The target was a DUF2971 domain-containing protein from Bacteroidota.

Target sequence: METDFKKLNRFTTIPFLIDMLVRKKLTLLSPALWEDYNDRETMEVYRKSIGARSIYALCFTHGGETIHHWNTFSAGAGGCYIEFSPQKLFQILQNHPGVQHGKVQYVSMRDIASVTSENFAFIKRQPYLPEKEYRIIVAAAEEQQPVFEFDLDISVIRRITINNKMPAEVFRSLKKSLLCIAPDYKGSIYQSTLLSNPVWINHFRGRL

Starting minibinder: MEKDEKIRKELLEEFDELIEELKKAAEKKGISDEFIQAFRYALKYAAKKVNPELFEDLKKILKFFLKEA

This is the structural model for those sequences.
């Protein structure tokens, strides 16, 4: 599957990152836990329309980091984002029946009548457009599990980026810990420079 | 081997104390069960592997999160 984006970023918290690496699982949760009531209700309508007993989701951005993503999805100084290879991720997904994935389409109130029922799981209100969301959805006929999990091939992960506000000493300890927990991880572990970028700072200091 | 078993026992004892401390903090600060389980798995892994350096690094990270809670 070819795409116009080269990466999928999952913003999350350090505890979830640790869990994923220790257990080697990619975990999908119920949309019933989502904060946006519009999104929850649309997903529930979708679930009923296809006769599924359960539905599970995992969300990414196909864009770069923003202050919004950090503040909304990752709990600040204790946050991270995980960069996935879309091609390797999609290879994992294609082995599981009932998996759907795609970009979220952002719909204005003027255009809601044009949304077809097969797309109900992949829409969101227009004001959310800057999120650039990509979704993985699993529908199941049986209501038995609180989560749905894929086995995670660690090679799917290309980069782990830790929030800029984490103190450097804590970041160094975290990086060591992650490499011990996942010794076969060959990607990078960096700290974001969004709030203190040296290239930006050095440039404008040089303009004095 | 005998040295490793002594270290493992000491780390597992410290693990038990930390988990009790974490439970008390979780009750007072509203810390989620998911947070607790992630560090429980990682700390126990470090103790069982007789890796005191990893165990100490995980404690430092845990203390950071407890301050932020």
């Amino acid at each position: 599957m070819e795409t116009d984006f080269k990466k999928l970023n999952r913003f999350t918290t350090i505890p979830f990152l640790i869990d994923m690496l220790v257990r080697k699982k990619l975990t999908l949760l119920s949309p019933a836990l989502w904060e946006d009531y519009n999104d929850r209700e649309t997903m529930e309508v979708y679930r009923k329309s296809i006769g599924a007993r359960s539905i599970y989701a995992l969300c990414f951005t196909h864009g770069g980091e923003t202050i919004h993503h950090w503040n909304t999805f990752s709990a600040g100084a204790g946050g991270c984002y995980i960069e996935f290879s879309p091609q390797k991720l999609f290879q994992i997904l294609q082995n599981h029946p009932g998996v759907q994935h795609g970009k979220v389409q952002y719909v204005s109130m003027r255009d809601i009548a044009s949304v077809t029922s097969e797309n109900f799981a992949f829409i969101k209100r227009q004001p959310y457009l800057p999120e650039k969301e990509y979704r993985i959805i699993v529908a199941a006929a049986e209501e038995q599990q609180p989560v749905f999990e894929f086995d995670l091939d660690i090679s799917v992960i290309r980069r782990i980026t830790i929030n800029n506000k984490m103190p450097a000493e804590v970041f160094r300890s975290l990086k060591k810990s992650l490499l011990c927990i996942a010794p076969d991880y060959k990607g990078s572990i960096y700290q974001s420079t969004l709030l203190s970028n040296p290239v930006w700072i050095n440039h404008f200091r040089g303009r004095l | 081997m005998e040295k490793d078993e002594k270290i493992r026992k000491e780390l597992l004892e410290e693990f038990d104390e930390l988990i009790e401390e974490l439970k008390k903090a979780a009750e007072k600060k509203g810390i989620s069960d998911e947070f607790i389980q992630a560090f429980r798995y990682a700390l126990k892994y470090a103790a069982k592997k007789v890796n005191p350096e990893l165990f100490e690094d995980l404690k430092k990270i845990l203390k950071f999160f407890l301050k932020e809670a």

Nothing was measured at the bench; all structures and effects on binding were predicted by a model.

Changing the binder's isoleucine 61 to threonine was evaluated for its effect on binding, and the prediction was unfavorable. The edit put a smaller, more polar side chain in helix 3. Neither design could be placed reliably on the target, so contacts offered no explanation. The starting design remained the parent, the best design so far and the basis for the next edit.

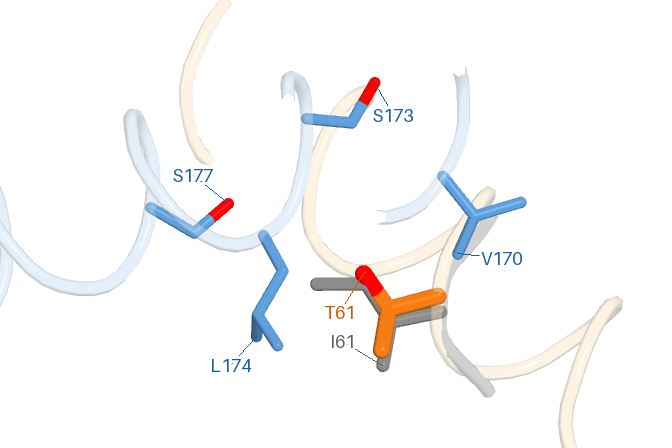
Isoleucine 61 to threonine near target Val170, Ser173, Leu174 and Ser177, with the old side chain gray, the new one orange and target residues blue. Dashes in these pictures mark polar contacts in a single prediction; the description keeps to bonds found in a majority of the models.

For the leucine 54 to arginine variant, the computed verdict was detrimental. A hydrophobic side chain in helix 3 became long and positively charged, but the binder's placement stayed uncertain, leaving the cause unknown.

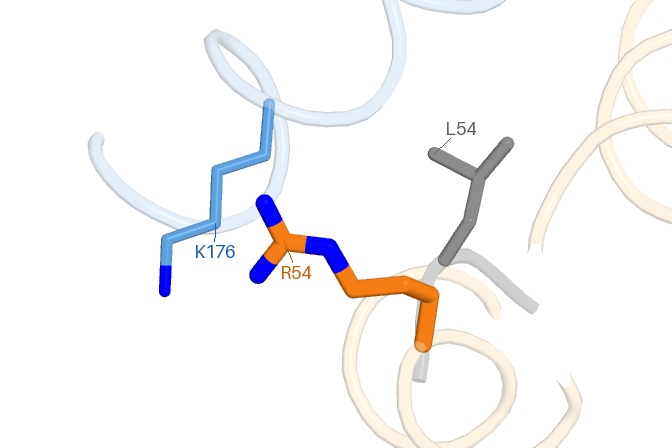
Leucine 54 to arginine near target Lys176, with the old binder laid onto the new pose.

With lysine 63 changed to glutamate, the binder was a predicted hit comparable to the parent. This charge reversal in helix 3 yielded no well-defined complex to interpret and was not kept.

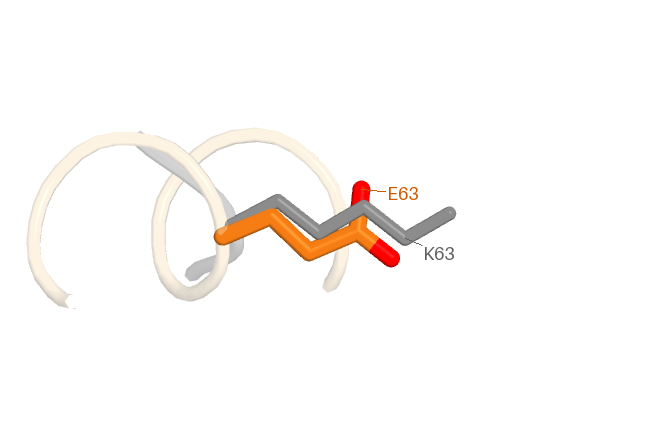
Lysine 63 to glutamate, with no target residue close enough to be drawn.

The aspartate 57 to glutamine variant was expected to bind less strongly. A longer, neutral amide replaced an acid in helix 3, again without a dependable pose to explain the result.

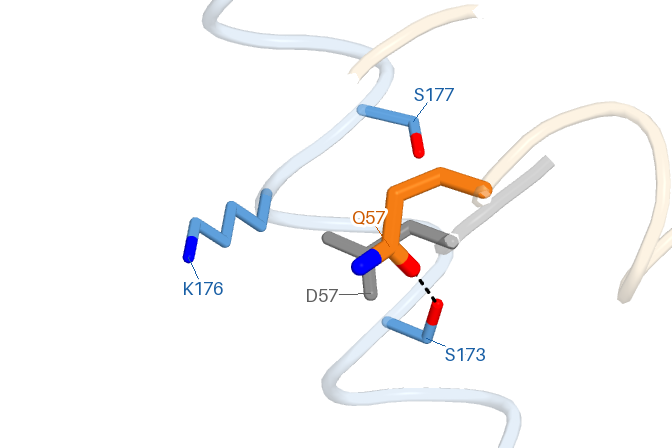
Aspartate 57 to glutamine near target Ser173, Lys176 and Ser177.

When phenylalanine 35 to glutamate was evaluated, the prediction was highly favorable. The binder now took a well-defined position, with Glu35 of helix 2 resting against the target's Pro15 and Phe16. Glutamate may suit this spot because its methylene groups can lie against rings while its charged tip stays solvated. This variant became the parent.

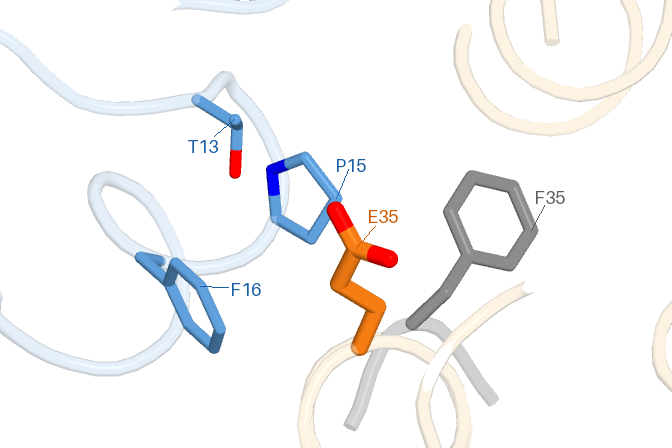
Phenylalanine 35 to glutamate near target Thr13, Pro15 and Phe16.

The computed verdict on phenylalanine 64 to alanine was severely detrimental. In the parent, this helix 3 ring lay against the target's loop residues Ala77, Met166 and Pro167 and its helical Val170. With alanine, the binder could no longer be placed reliably, which suggested that a methyl group was too small to cover this nonpolar patch.

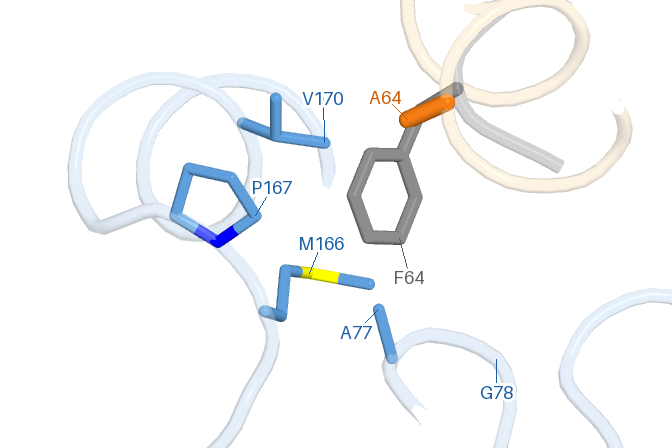
Phenylalanine 64 to alanine near target Ala77, Met166, Pro167 and Val170.

With isoleucine 61 changed to valine, the binder was a stronger predicted hit than the parent. Both side chains touched the target's Leu174, and the binder's Leu58 gained a contact with target Ser177. Trimming one carbon while staying hydrophobic may have let helix 3 settle more snugly. Val61 was carried forward.

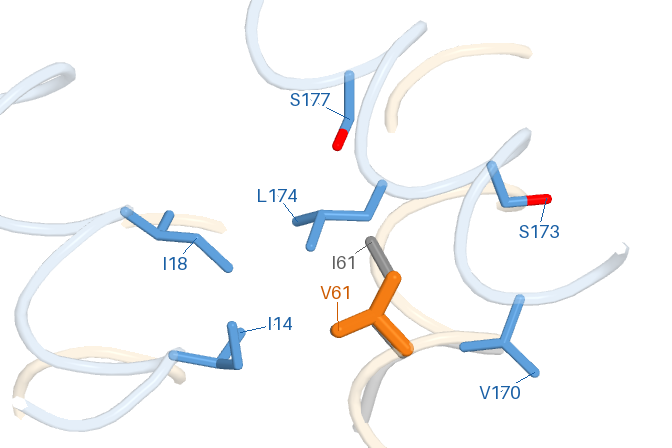
Isoleucine 61 to valine near target Ile14, Ile18, Leu174 and Ser177.

The aspartate 57 to leucine variant was expected to bind about as strongly as the parent. Aspartate had formed a hydrogen bond with target Ser173 and a salt bridge with Lys176; leucine simply leaned against both and against Ser177. The added packing may have offset the lost polar bonds. The parent kept Asp57.

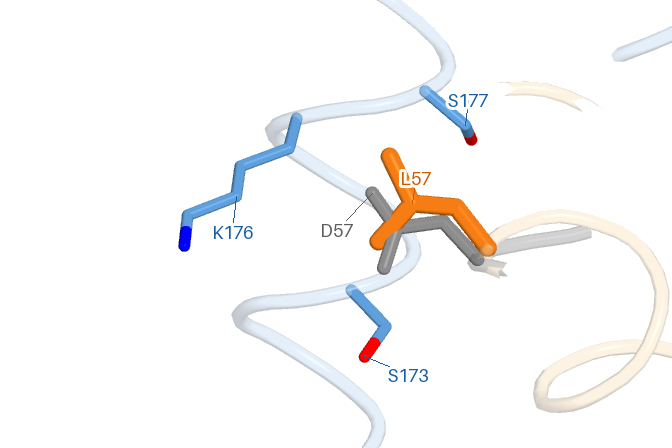
Aspartate 57 to leucine near target Ser173, Lys176 and Ser177.

Alanine 38 to tyrosine and phenylalanine 39 to tryptophan were evaluated together, and the prediction was unfavorable. Both helix 2 positions reached more of the target: Tyr38 added Phe16 to alanine's contacts with Pro15 and Asp19, while Trp39 added Ile14 and Ile18 to phenylalanine's contact with Pro15. Elsewhere, binder Tyr45 gained target Ile181, but binder Tyr41 lost target Val22. The extra bulk may have shifted the helix, though neither edit could be blamed alone.

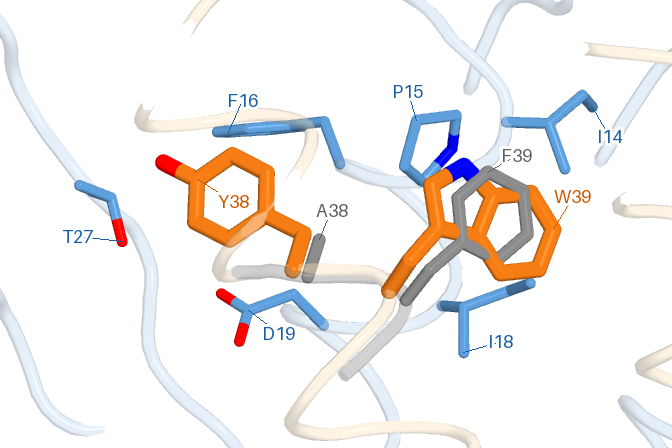
Alanine 38 to tyrosine and phenylalanine 39 to tryptophan near target Ile14, Pro15, Phe16, Ile18 and Asp19.

For glutamate 35 to serine, the computed verdict was detrimental. In the current parent, Glu35 made a hydrogen bond to target Thr13 besides touching Pro15 and Phe16. Serine retained only Pro15, presumably because it was too short to reach the others, so polarity alone seemed insufficient here.

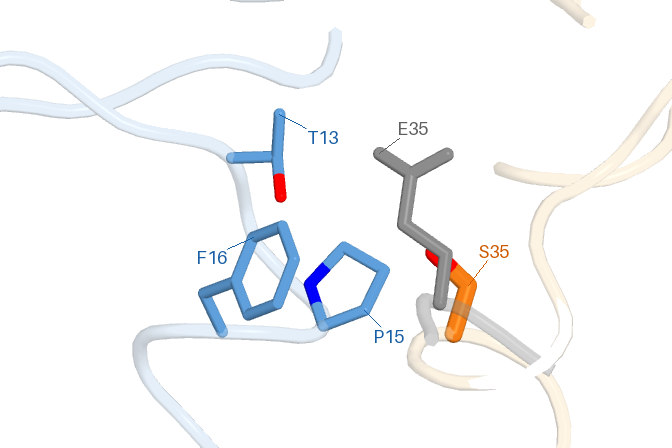
Glutamate 35 to serine near target Thr13, Pro15 and Phe16.

With valine 61 changed to asparagine, the binder was a far weaker predicted hit than the parent. Valine had sat against target Leu174, whereas asparagine left no dependable pose. Burying an amide beside leucine probably cost it hydrogen bonds to water without supplying new partners, a reading consistent with the earlier setback from polar threonine.

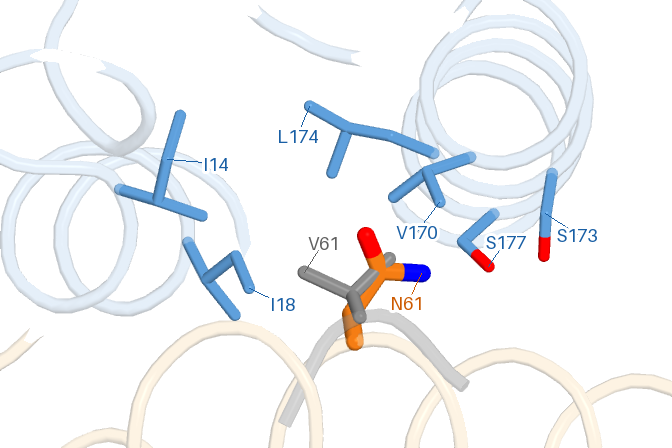
Valine 61 to asparagine near target Ile14, Ile18, Val170 and Leu174.

The tyrosine 41 to arginine variant was expected to bind more strongly. The helix 2 tyrosine had touched target Val22 and Arg23. Arginine gave up Val22, stayed against Arg23 and formed a salt bridge with Asp19, while binder Tyr45 gained a contact with target Ile181. These gains apparently outweighed the repulsion between the neighboring arginines, and the variant became the parent.

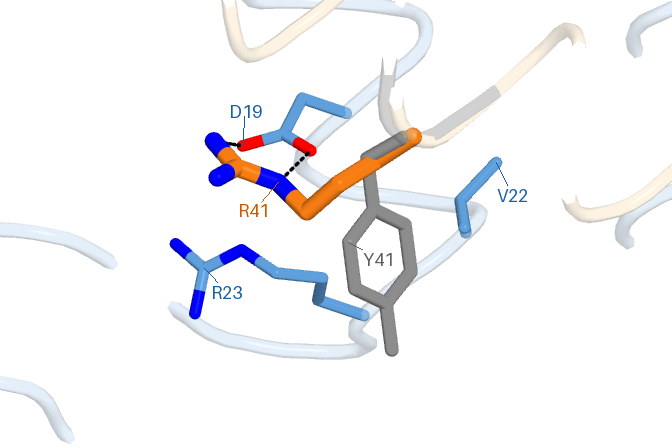
Tyrosine 41 to arginine near target Asp19, Val22 and Arg23.

Arginine 41 to tyrosine was evaluated together with phenylalanine 64 to alanine, and the prediction was unfavorable. Tyr41 recovered target Val22 but forfeited the bridge to Asp19, and Ala64 reached only Val170 of the target's nonpolar patch. The binder also lost Tyr45's contact with target Ile181 and Lys60's salt bridge to target Glu169. Each residue had been the poorer choice in an earlier comparison, so both probably contributed. The contacts did not explain why the decline was milder than with Ala64 before.

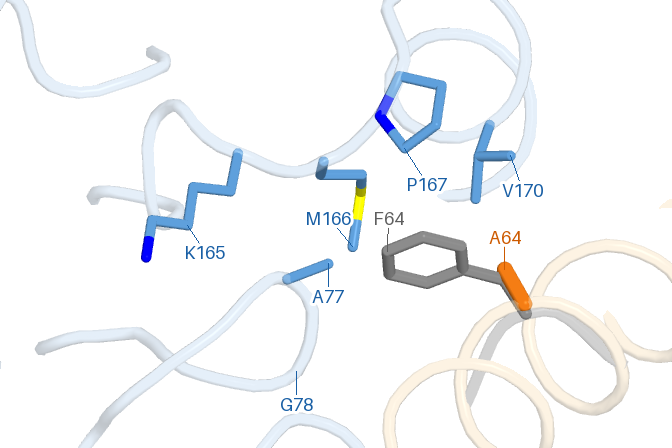
Phenylalanine 64 to alanine near target Ala77, Lys165, Met166, Pro167 and Val170.

For the variant combining glutamate 34 to glycine with leucine 66 to isoleucine, the computed verdict was beneficial. Glu34 in helix 2 had rested on target Phe16, which glycine only grazed. Position 66 in helix 3 had no consistent target contact with either side chain, and binder Val61 lost a contact with target Ser173. These changes did not account for the gain, and neither edit was tested alone. Both were carried forward.

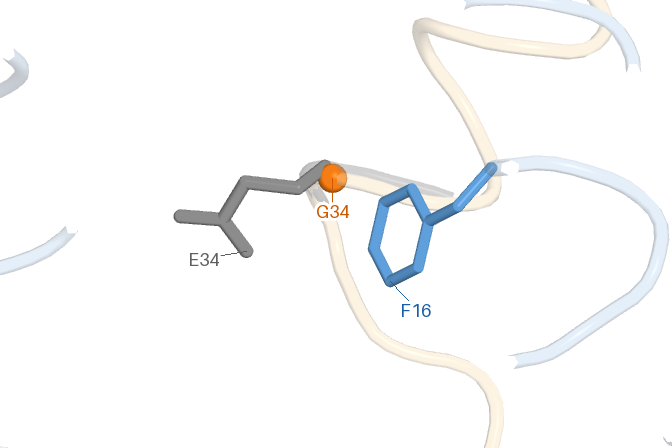
Glutamate 34 to glycine near target Phe16.

With aspartate 57 changed to asparagine, the binder was a predicted hit comparable to the parent. Asparagine preserved the packing and hydrogen bond with target Ser173 but lost the salt bridge to Lys176, while binder Val61 regained Ser173. As with leucine, the bridge appeared dispensable. The parent was retained.

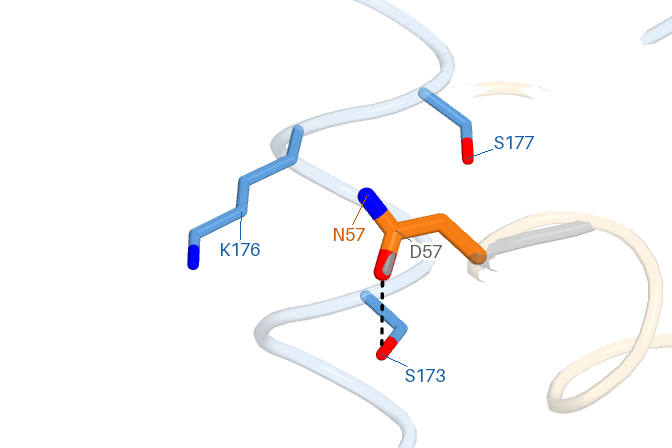
Aspartate 57 to asparagine near target Ser173, Lys176 and Ser177.

The best design overall combined glutamate 34 to glycine, phenylalanine 35 to glutamate, tyrosine 41 to arginine, isoleucine 61 to valine and leucine 66 to isoleucine. It was predicted to be far better than the start, with a well-defined interface formed by helices 2 and 3.

Final sequence: MEKDEKIRKELLEEFDELIEELKKAAEKKGISDGEIQAFRRALKYAAKKVNPELFEDLKKVLKFFIKEA

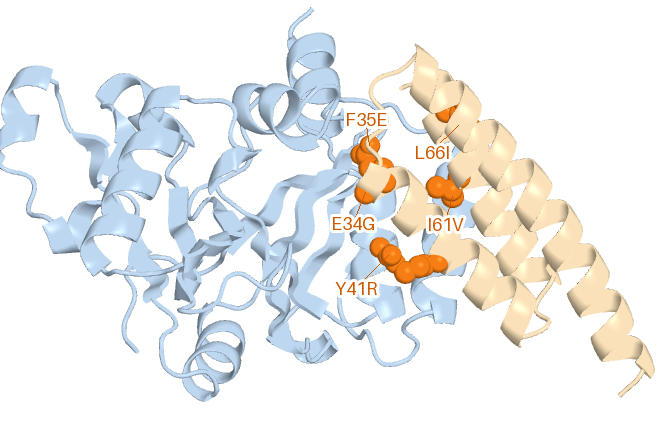
The whole final complex, with the target pale blue, the binder pale orange and the side chains that differ from the start as orange spheres.

Against this target, the predictions favored closely fitted hydrophobic residues alongside long polar ones. On helix 3, they called for a large nonpolar side chain, phenylalanine, at 64 over target Ala77, Met166, Pro167 and Val170, and a compact one, valine, at 61 against Leu174. On helix 2, they favored glutamate at 35 to reach target Thr13, Pro15 and Phe16, and arginine at 41 to pair with Asp19. The binder's Ala38 and Phe39 on target Pro15, and its Tyr45 and Leu54 on target Ile181, extended the modelled packing. Position 57 accepted aspartate, leucine or asparagine, although glutamine fared worse in the starting design. The predictions argued against polar residues at 61, alanine at 64, phenylalanine or serine at 35, arginine at 54, and enlarging 38 and 39 together.